# Fitting a minibinder to SsrA-binding protein

The surface covered by this 85-residue helical minibinder is a patch of strands on SsrA-binding protein, bordered by loops and parts of helices. It offers a mix of nonpolar side chains, charged groups and exposed backbone.

Target sequence: MAKKKDSNALAQNRKASFDYAIEDTIEAGMVLTGTEIKSVRQSKINIADAYVRFDGGEATLHNCHISPFEQGNRFNHDPLRVRKLLLHKKQINQLIGASGRDGYTIIPLKVYIKNGFAKCLLGVGKGKKKYDKREDLKKKDAKRDVDRAMRDRQKY

Starting binder: MVEEYKKMMERARKELQNGGLSEEGERELNEFYDRYKSLSKKDREELSDYIKDVVVAYANYALNNGLPESDLLKKLKEIMLSDDD

This is the structural model for those sequences.
Amino acid sequence: MAKKKDSNALAQNRKASFDYAIEDTIEAGMVLTGTEIKSVRQSKINIADAYVRFDGGEATLHNCHISPFEQGNRFNHDPLRVRKLLLHKKQINQLIGASGRDGYTIIPLKVYIKNGFAKCLLGVGKGKKKYDKREDLKKKDAKRDVDRAMRDRQKY
Amino acid sequence: MVEEYKKMMERARKELQNGGLSEEGERELNEFYDRYKSLSKKDREELSDYIKDVVVAYANYALNNGLPESDLLKKLKEIMLSDDD
Repeated sequence: MAKKKDSNALAQNRKASFDYAIEDTIEAGMVLTGTEIKSVRQSKINIADAYVRFDGGEATLHNCHISPFEQGNRFNHDPLRVRKLLLHKKQINQLIGASGRDGYTIIPLKVYIKNGFAKCLLGVGKGKKKYDKREDLKKKDAKRDVDRAMRDRQKY
Repeated sequence: MVEEYKKMMERARKELQNGGLSEEGERELNEFYDRYKSLSKKDREELSDYIKDVVVAYANYALNNGLPESDLLKKLKEIMLSDDD
């Protein structure tokens, strides 16, 4: 099944396919605490605003929200803790090189469980033009979604 | 030979996920580290995901137990950082 990974994905960055043309993907291991992995198994993880940094030759995942695990009250994690991503040097160099090209960025695409721990699929993406043909500027009444995420409010 | 390394790494990963690496697992991984650069590029590539999984399991074990990185974990991460050519 070509899309079976969706049934295994515990988080997806669905916005990425709208904003970027993904040209290549690389799978990274995620270093998580015990409470973090438990929350991830419950799909309580959000990578929509997550990003990757490369500091000192290491990859880290930022702004990845993993909700506290309910039975781990005193031993829980910081939901926005910076997490290490484990990759081979060749893969890190490929990602650094790609991110240095105009219009390219590294996007966390998916998180899933493999062999008992979390993996994060990273994409090399090129920004798309900002026009949105599905909406055609003129047909609206829009949708008020105009804050892209929230609402009642209008400014969009 | 590659299949034997894969099975060893799967055992080591499972040990790390279940409370820590045995003395035999530690010895086997140290011996693998000593032989890594003599493996063909094809064999190293075939083992790439298995090595990564062991390193992730080991890092998770250290993190969850409040332990510093062991010398063996540092060696295995060095393999990941030397993977080129």

Every structure and effect on binding here is a computed prediction, plausible perhaps, but never measured.

At the start, binder helix 3 lies across target V31, L86 and F117. Helix 1 reaches target N115, and helix 4 meets the target stretch from L86 to K89. Each mutant is made from and compared with the current lead, the best design so far. Because substitutions come in groups, explanations for their effects are inferences.

## 1. D53P+A59Y+L81M

Q: What do D53P+A59Y in helix 3 and L81M in helix 4 do to the starting design?

A: Predicted affinity falls, and the starting design remains the current lead. Binder D53 originally hydrogen-bonds to target N115 and pairs with target K119, while A59 and L81 touch target V31 and K89, respectively. The mutant cannot be placed reliably, so its contacts are unknown. Proline may distort the helix, and tyrosine may crowd the interface.

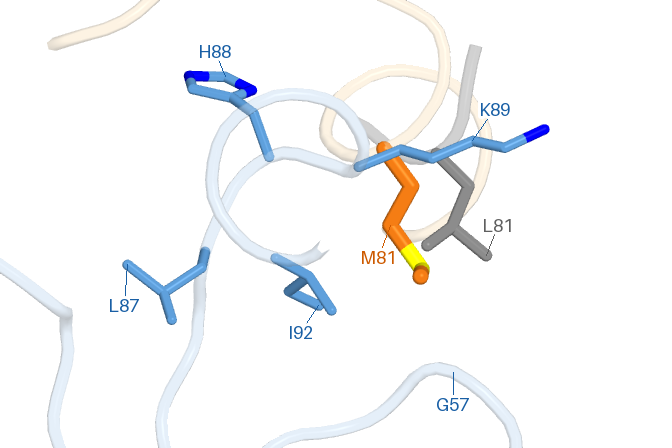
L81M near target H88, K89 and I92, with the old side chain gray, the new one orange and target residues blue. In every panel, a dashed line is a polar contact in that particular model; the description keeps to bonds found in a majority of the models.

## 2. K37E+K52Y+N60I

Q: How does the binder fare with K37E in helix 2 and K52Y+N60I in helix 3?

A: Predicted affinity rises, making this the current lead. Binder K52's hydrogen bond to the target E27 backbone gives way to Y52's bonds to the backbone of target G29 and L86, with packing against target L86, L87 and H88. Binder position 60 trades a hydrogen bond to target L32 for nonpolar contact with target V31 and F117. Both changes plausibly bury more hydrophobic surface. Binder position 37 has no lasting contact either way.

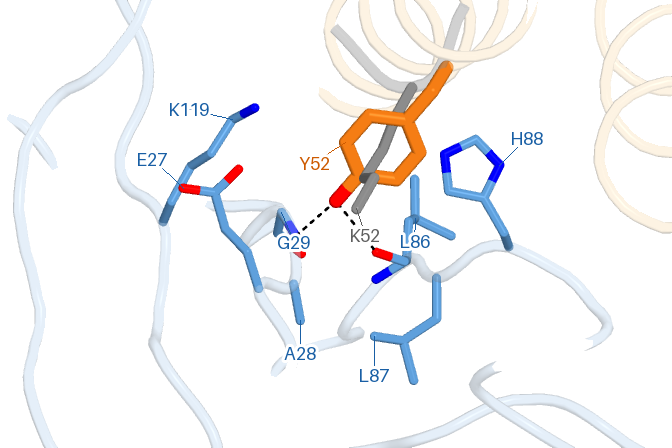
K52Y among target E27, G29, L86, L87 and H88.

## 3. L81K+S82E

Q: What follows from L81K+S82E, where helix 4 runs into a loop?

A: Predicted affinity falls sharply, and neither is kept. In the current lead, L81 rests against target I92 and the S82 backbone hydrogen-bonds to target K89. Two new charges may unsettle this corner, but the mutant has no dependable placement to show how.

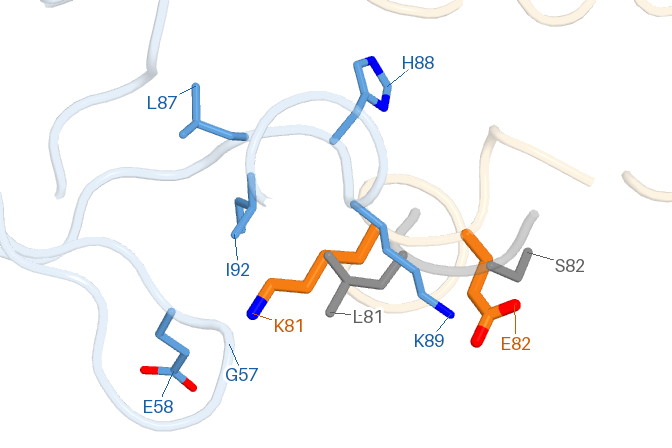
L81K+S82E near target E58, K89 and I92.

## 4. E45K+N64D

Q: What happens when helix 3 takes E45K+N64D?

A: There is a large fall in predicted affinity, so the current lead stays. Binder E45 has no regular partner on the target, whereas N64 hydrogen-bonds to the backbone of target L32 and G34. Aspartate lacks asparagine's hydrogen-bond donor, a possible cause, although the mutant's position on the target is uncertain.

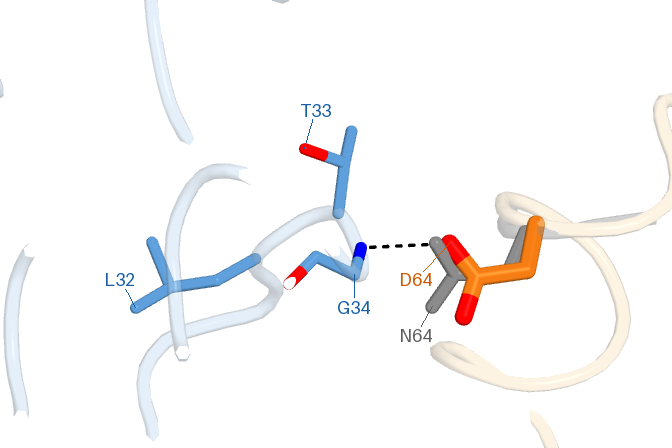
N64D beside target L32, T33 and G34.

## 5. E69Q+D83L

Q: Do the loop substitutions E69Q+D83L make a difference?

A: Predicted affinity falls, and the pair is dropped. Neutral Q69 gives up the salt bridge between binder E69 and target K84. Binder D83 only grazes target K89, while L83 leans on target H88, which loses its hydrogen bond with binder D49. The new packing apparently does not repay the lost polar contacts.

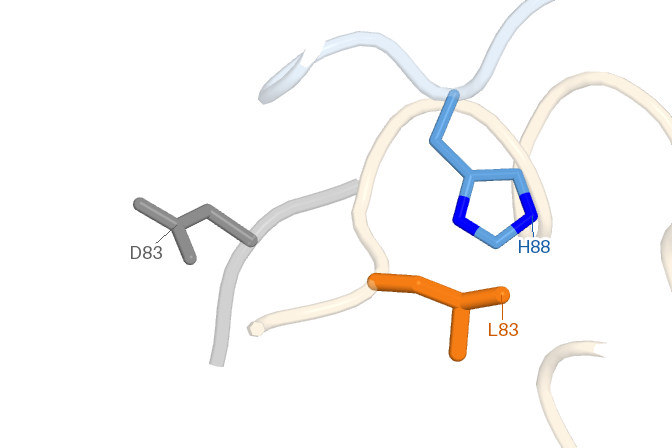
D83L with target H88, the old binder overlaid on the new pose.

## 6. D49G+N64S

Q: How does helix 3 respond to the smaller residues of D49G+N64S?

A: Modelled affinity falls steeply, leaving the current lead in place. Binder D49 hydrogen-bonds to target H88 and N64 to target L32 and G34, but no trustworthy arrangement emerges for their replacements. Glycine may loosen the helix, and serine may be too short to reach the target backbone.

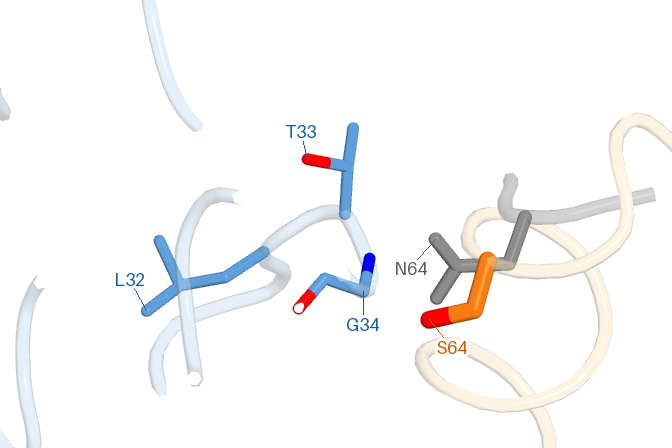
N64S next to target L32, T33 and G34.

## 7. Q17D+E69D

Q: What is the effect of Q17D+E69D, in helix 1 and a loop?

A: Predicted affinity falls a long way, and both are discarded. In the current lead, Q17 hydrogen-bonds to the target N115 backbone and E69 pairs with target K84. Aspartate is shorter than either and might miss both partners, though the mutant complex is too uncertain to confirm this.

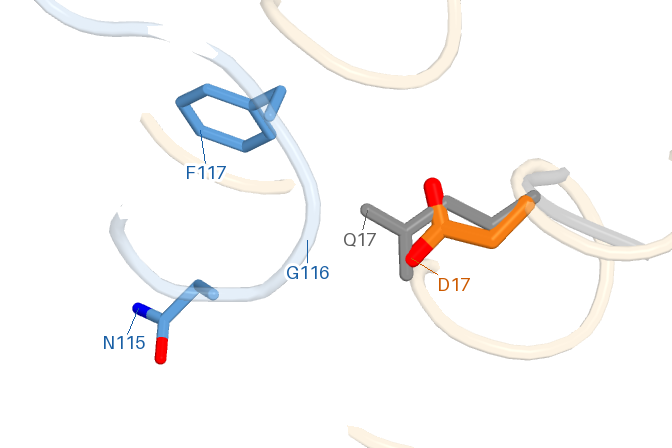
Q17D near target N115, G116 and F117, the mutant overlaid on the earlier design's pose.

## 8. V56M+L81K

Q: Where does V56M+L81K, in helices 3 and 4, take the design?

A: Predicted affinity rises, and this mutant becomes the current lead. Binder M56 meets target G29, L86 and F117 just as valine does, perhaps filling the space more fully. Binder position 81 shifts from target I92 to K89, and binder V55 and M80 gain contact with target L86. Hydrogen bonds from binder Q17, D49 and D53 disappear, suggesting that packing can outweigh them.

L81K also appears in mutant 3, so either S82E is the problem there or V56M compensates here.

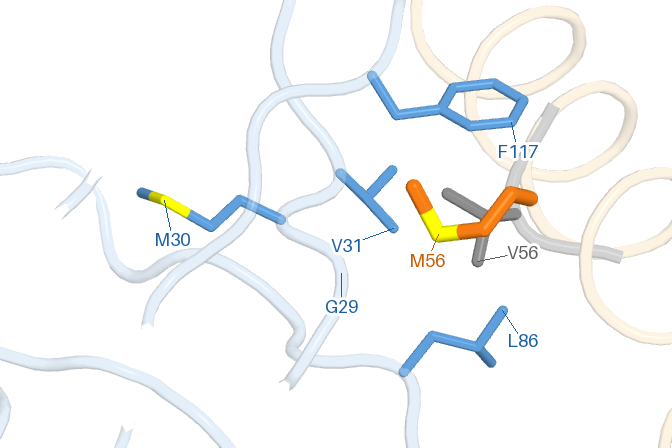
V56M among target G29, V31, L86 and F117.

## 9. Y52S+I60M+M80H

Q: What comes of Y52S+I60M in helix 3 with M80H in helix 4?

A: A steep fall in predicted affinity rules this mutant out. Binder S52 loses tyrosine's hydrogen bonds to the target backbone and only brushes target L86 and H88. Binder M60 keeps isoleucine's partners, and H80 contacts target L86 through H88, but the salt bridge from binder K77 to target E58 goes. Losing tyrosine is a likely contributor, though it is not tested alone.

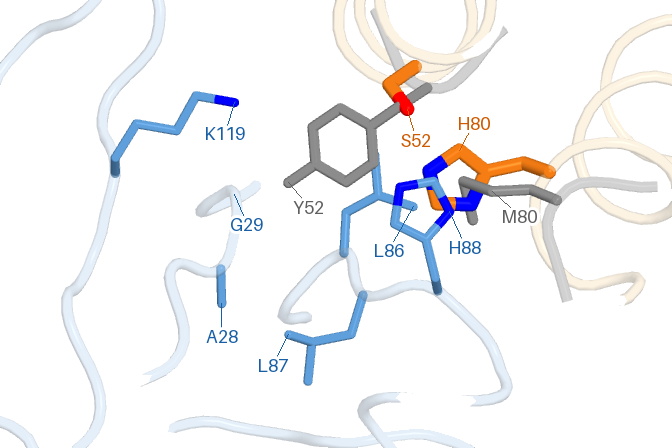
Y52S+M80H around target G29, L86, L87 and H88.

## 10. Y52M+M56N

Q: How does Y52M+M56N, on neighboring turns of helix 3, compare?

A: Computed affinity falls far below that of the current lead, which stays. Binder M52 still lies against target L86, L87 and H88 but has no hydroxyl for the backbone hydrogen bonds. Binder N56 puts a polar amide against nonpolar target L86 and F117. Either could be costly, even though binder D53 regains its links to target N115 and K119.

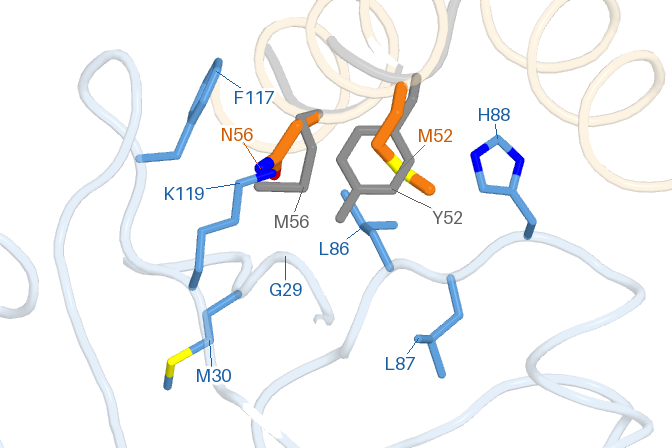
Y52M+M56N with target G29, L86, H88 and F117.

## 11. L63F+M80E

Q: What does L63F+M80E, in helices 3 and 4, bring?

A: Predicted affinity falls heavily, so neither carries forward. Binder F63 keeps target V31, T33 and R81 but loses L32, and nearby binder A59 and N64 lose packing, as if the ring props the helix away. Binder E80 hydrogen-bonds to target H88 in place of methionine's contact with target L86, possibly a poor exchange beside a hydrophobic patch.

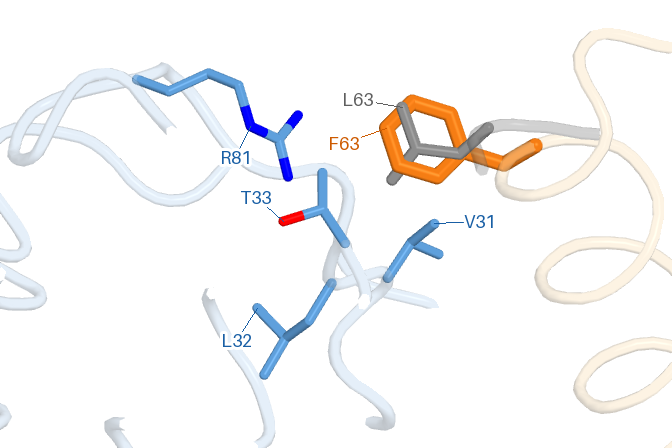
L63F beside target V31, L32, T33 and R81.

## 12. Y52S+I60T

Q: What if helix 3 carries Y52S+I60T?

A: The fall in predicted affinity is large, and the current lead is unchanged. Binder S52 scarcely reaches target H88 and lacks tyrosine's backbone bonds. Binder T60 only skims target V31 and L32, whereas isoleucine sits against target V31 and F117. These small polar residues seem to leave the interface underfilled.

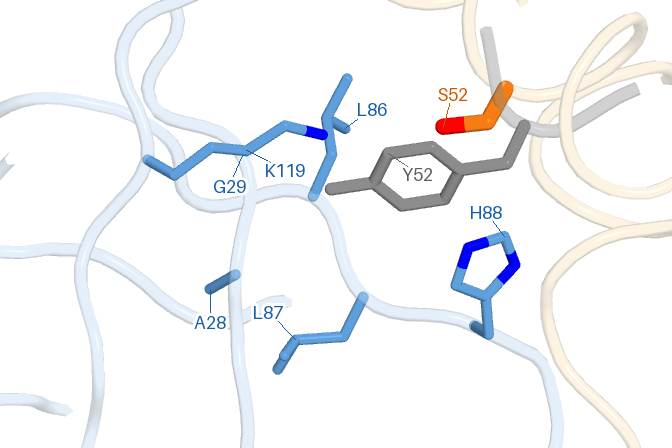
Y52S near target G29, L86 and H88.

## 13. V55Y+K77Y

Q: How do two tyrosines, V55Y+K77Y, suit helices 3 and 4?

A: Predicted affinity falls markedly, and both are set aside. Binder Y55 touches target L86, as valine already does. Binder Y77 replaces a salt bridge to target E58 with a hydrogen bond and packing, and the bridge from binder E69 to target K84 also vanishes. Added bulk may be a poor substitute for these charge pairs.

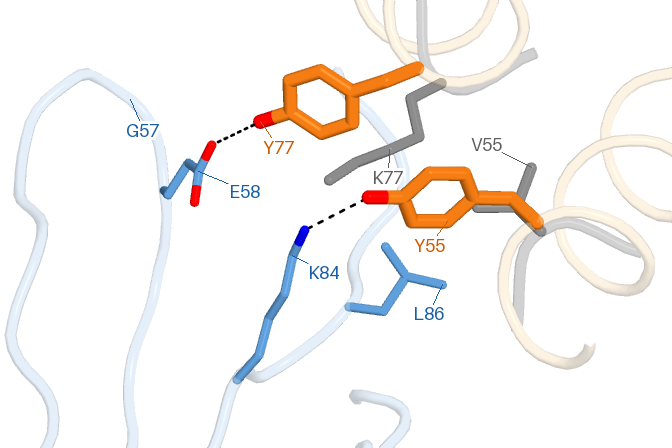
V55Y+K77Y with target E58, K84 and L86.

## 14. A59M+M80V

Q: What results from A59M in helix 3 together with M80V in helix 4?

A: A rise in predicted affinity makes this the current lead. Binder A59 reaches only target V31, while M59 spans target V31, K84 and L86. The smaller binder V80 keeps its contact with target L86, and binder R13 gains a hydrogen bond to the target N115 backbone. Methionine's flexible reach plausibly extends the nonpolar core, although the two substitutions cannot be separated.

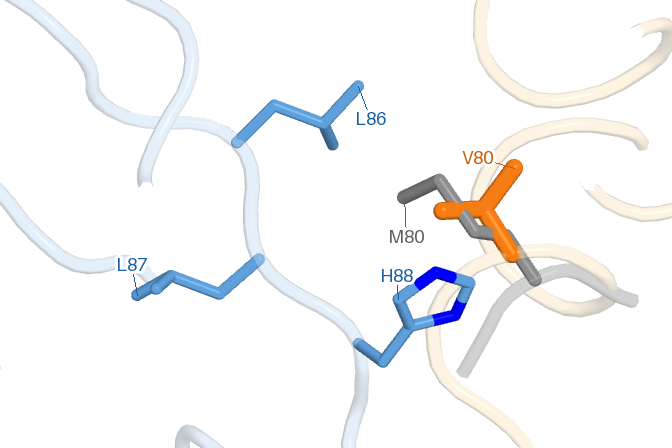
M80V beside target L86, L87 and H88.

## 15. Q17V+D53S+D83Q

Q: What changes with Q17V+D53S+D83Q, in helix 1, helix 3 and a loop?

A: Predicted affinity falls sharply, and the current lead stands. Binder Q17 lightly touches target F117 and D53 rests against it, but neither replacement holds a contact. Binder position 83 has no persistent partner either way. Binder R13 also loses target N115 and F117, and binder K81 loses its salt bridge to target E58. Uncovering target F117 may explain part of the fall.

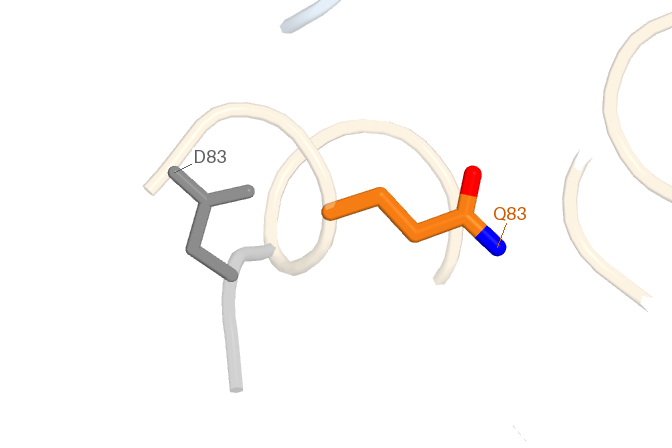
D83Q, with the old binder overlaid on the new pose and no target residue near enough to draw.

## What this target wants from a binder

The best design overall is mutant 14, with predicted affinity far above the start. It carries K37E+K52Y+V56M+A59M+N60I+M80V+L81K.

Final binder: MVEEYKKMMERARKELQNGGLSEEGERELNEFYDRYESLSKKDREELSDYIYDVVMAYMIYALNNGLPESDLLKKLKEIVKSDDD

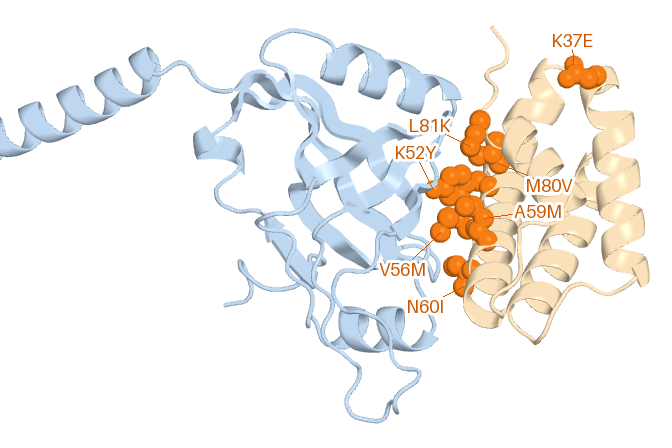
The whole final complex, with the target pale blue, the binder pale orange and side chains that differ from the start as orange spheres.

The predictions favor a continuous nonpolar face over target V31, L86 and F117. Flexible methionines at binder positions 56 and 59 fill its middle, supported by aliphatic V55, I60, L63 and V80. At either end, they favor side chains that hydrogen-bond to the target backbone: binder Y52 to target G29 and L86, and binder N64 to target G34.

Around the rim, the favored design matches charges, pairing binder E69 with target K84 and binder K77 and K81 with target E58. Binder R13 and D53 help cover target F117.

The predictions argue against replacing binder Y52 or N64, putting polar residues into the nonpolar face, and disturbing the rim's salt bridges. Mutants with aromatic rings at binder positions 55, 59 or 63, or with proline or glycine in helix 3, also lose predicted affinity. Each of these cautions rests on substitutions made in combination, so the share due to any one remains uncertain.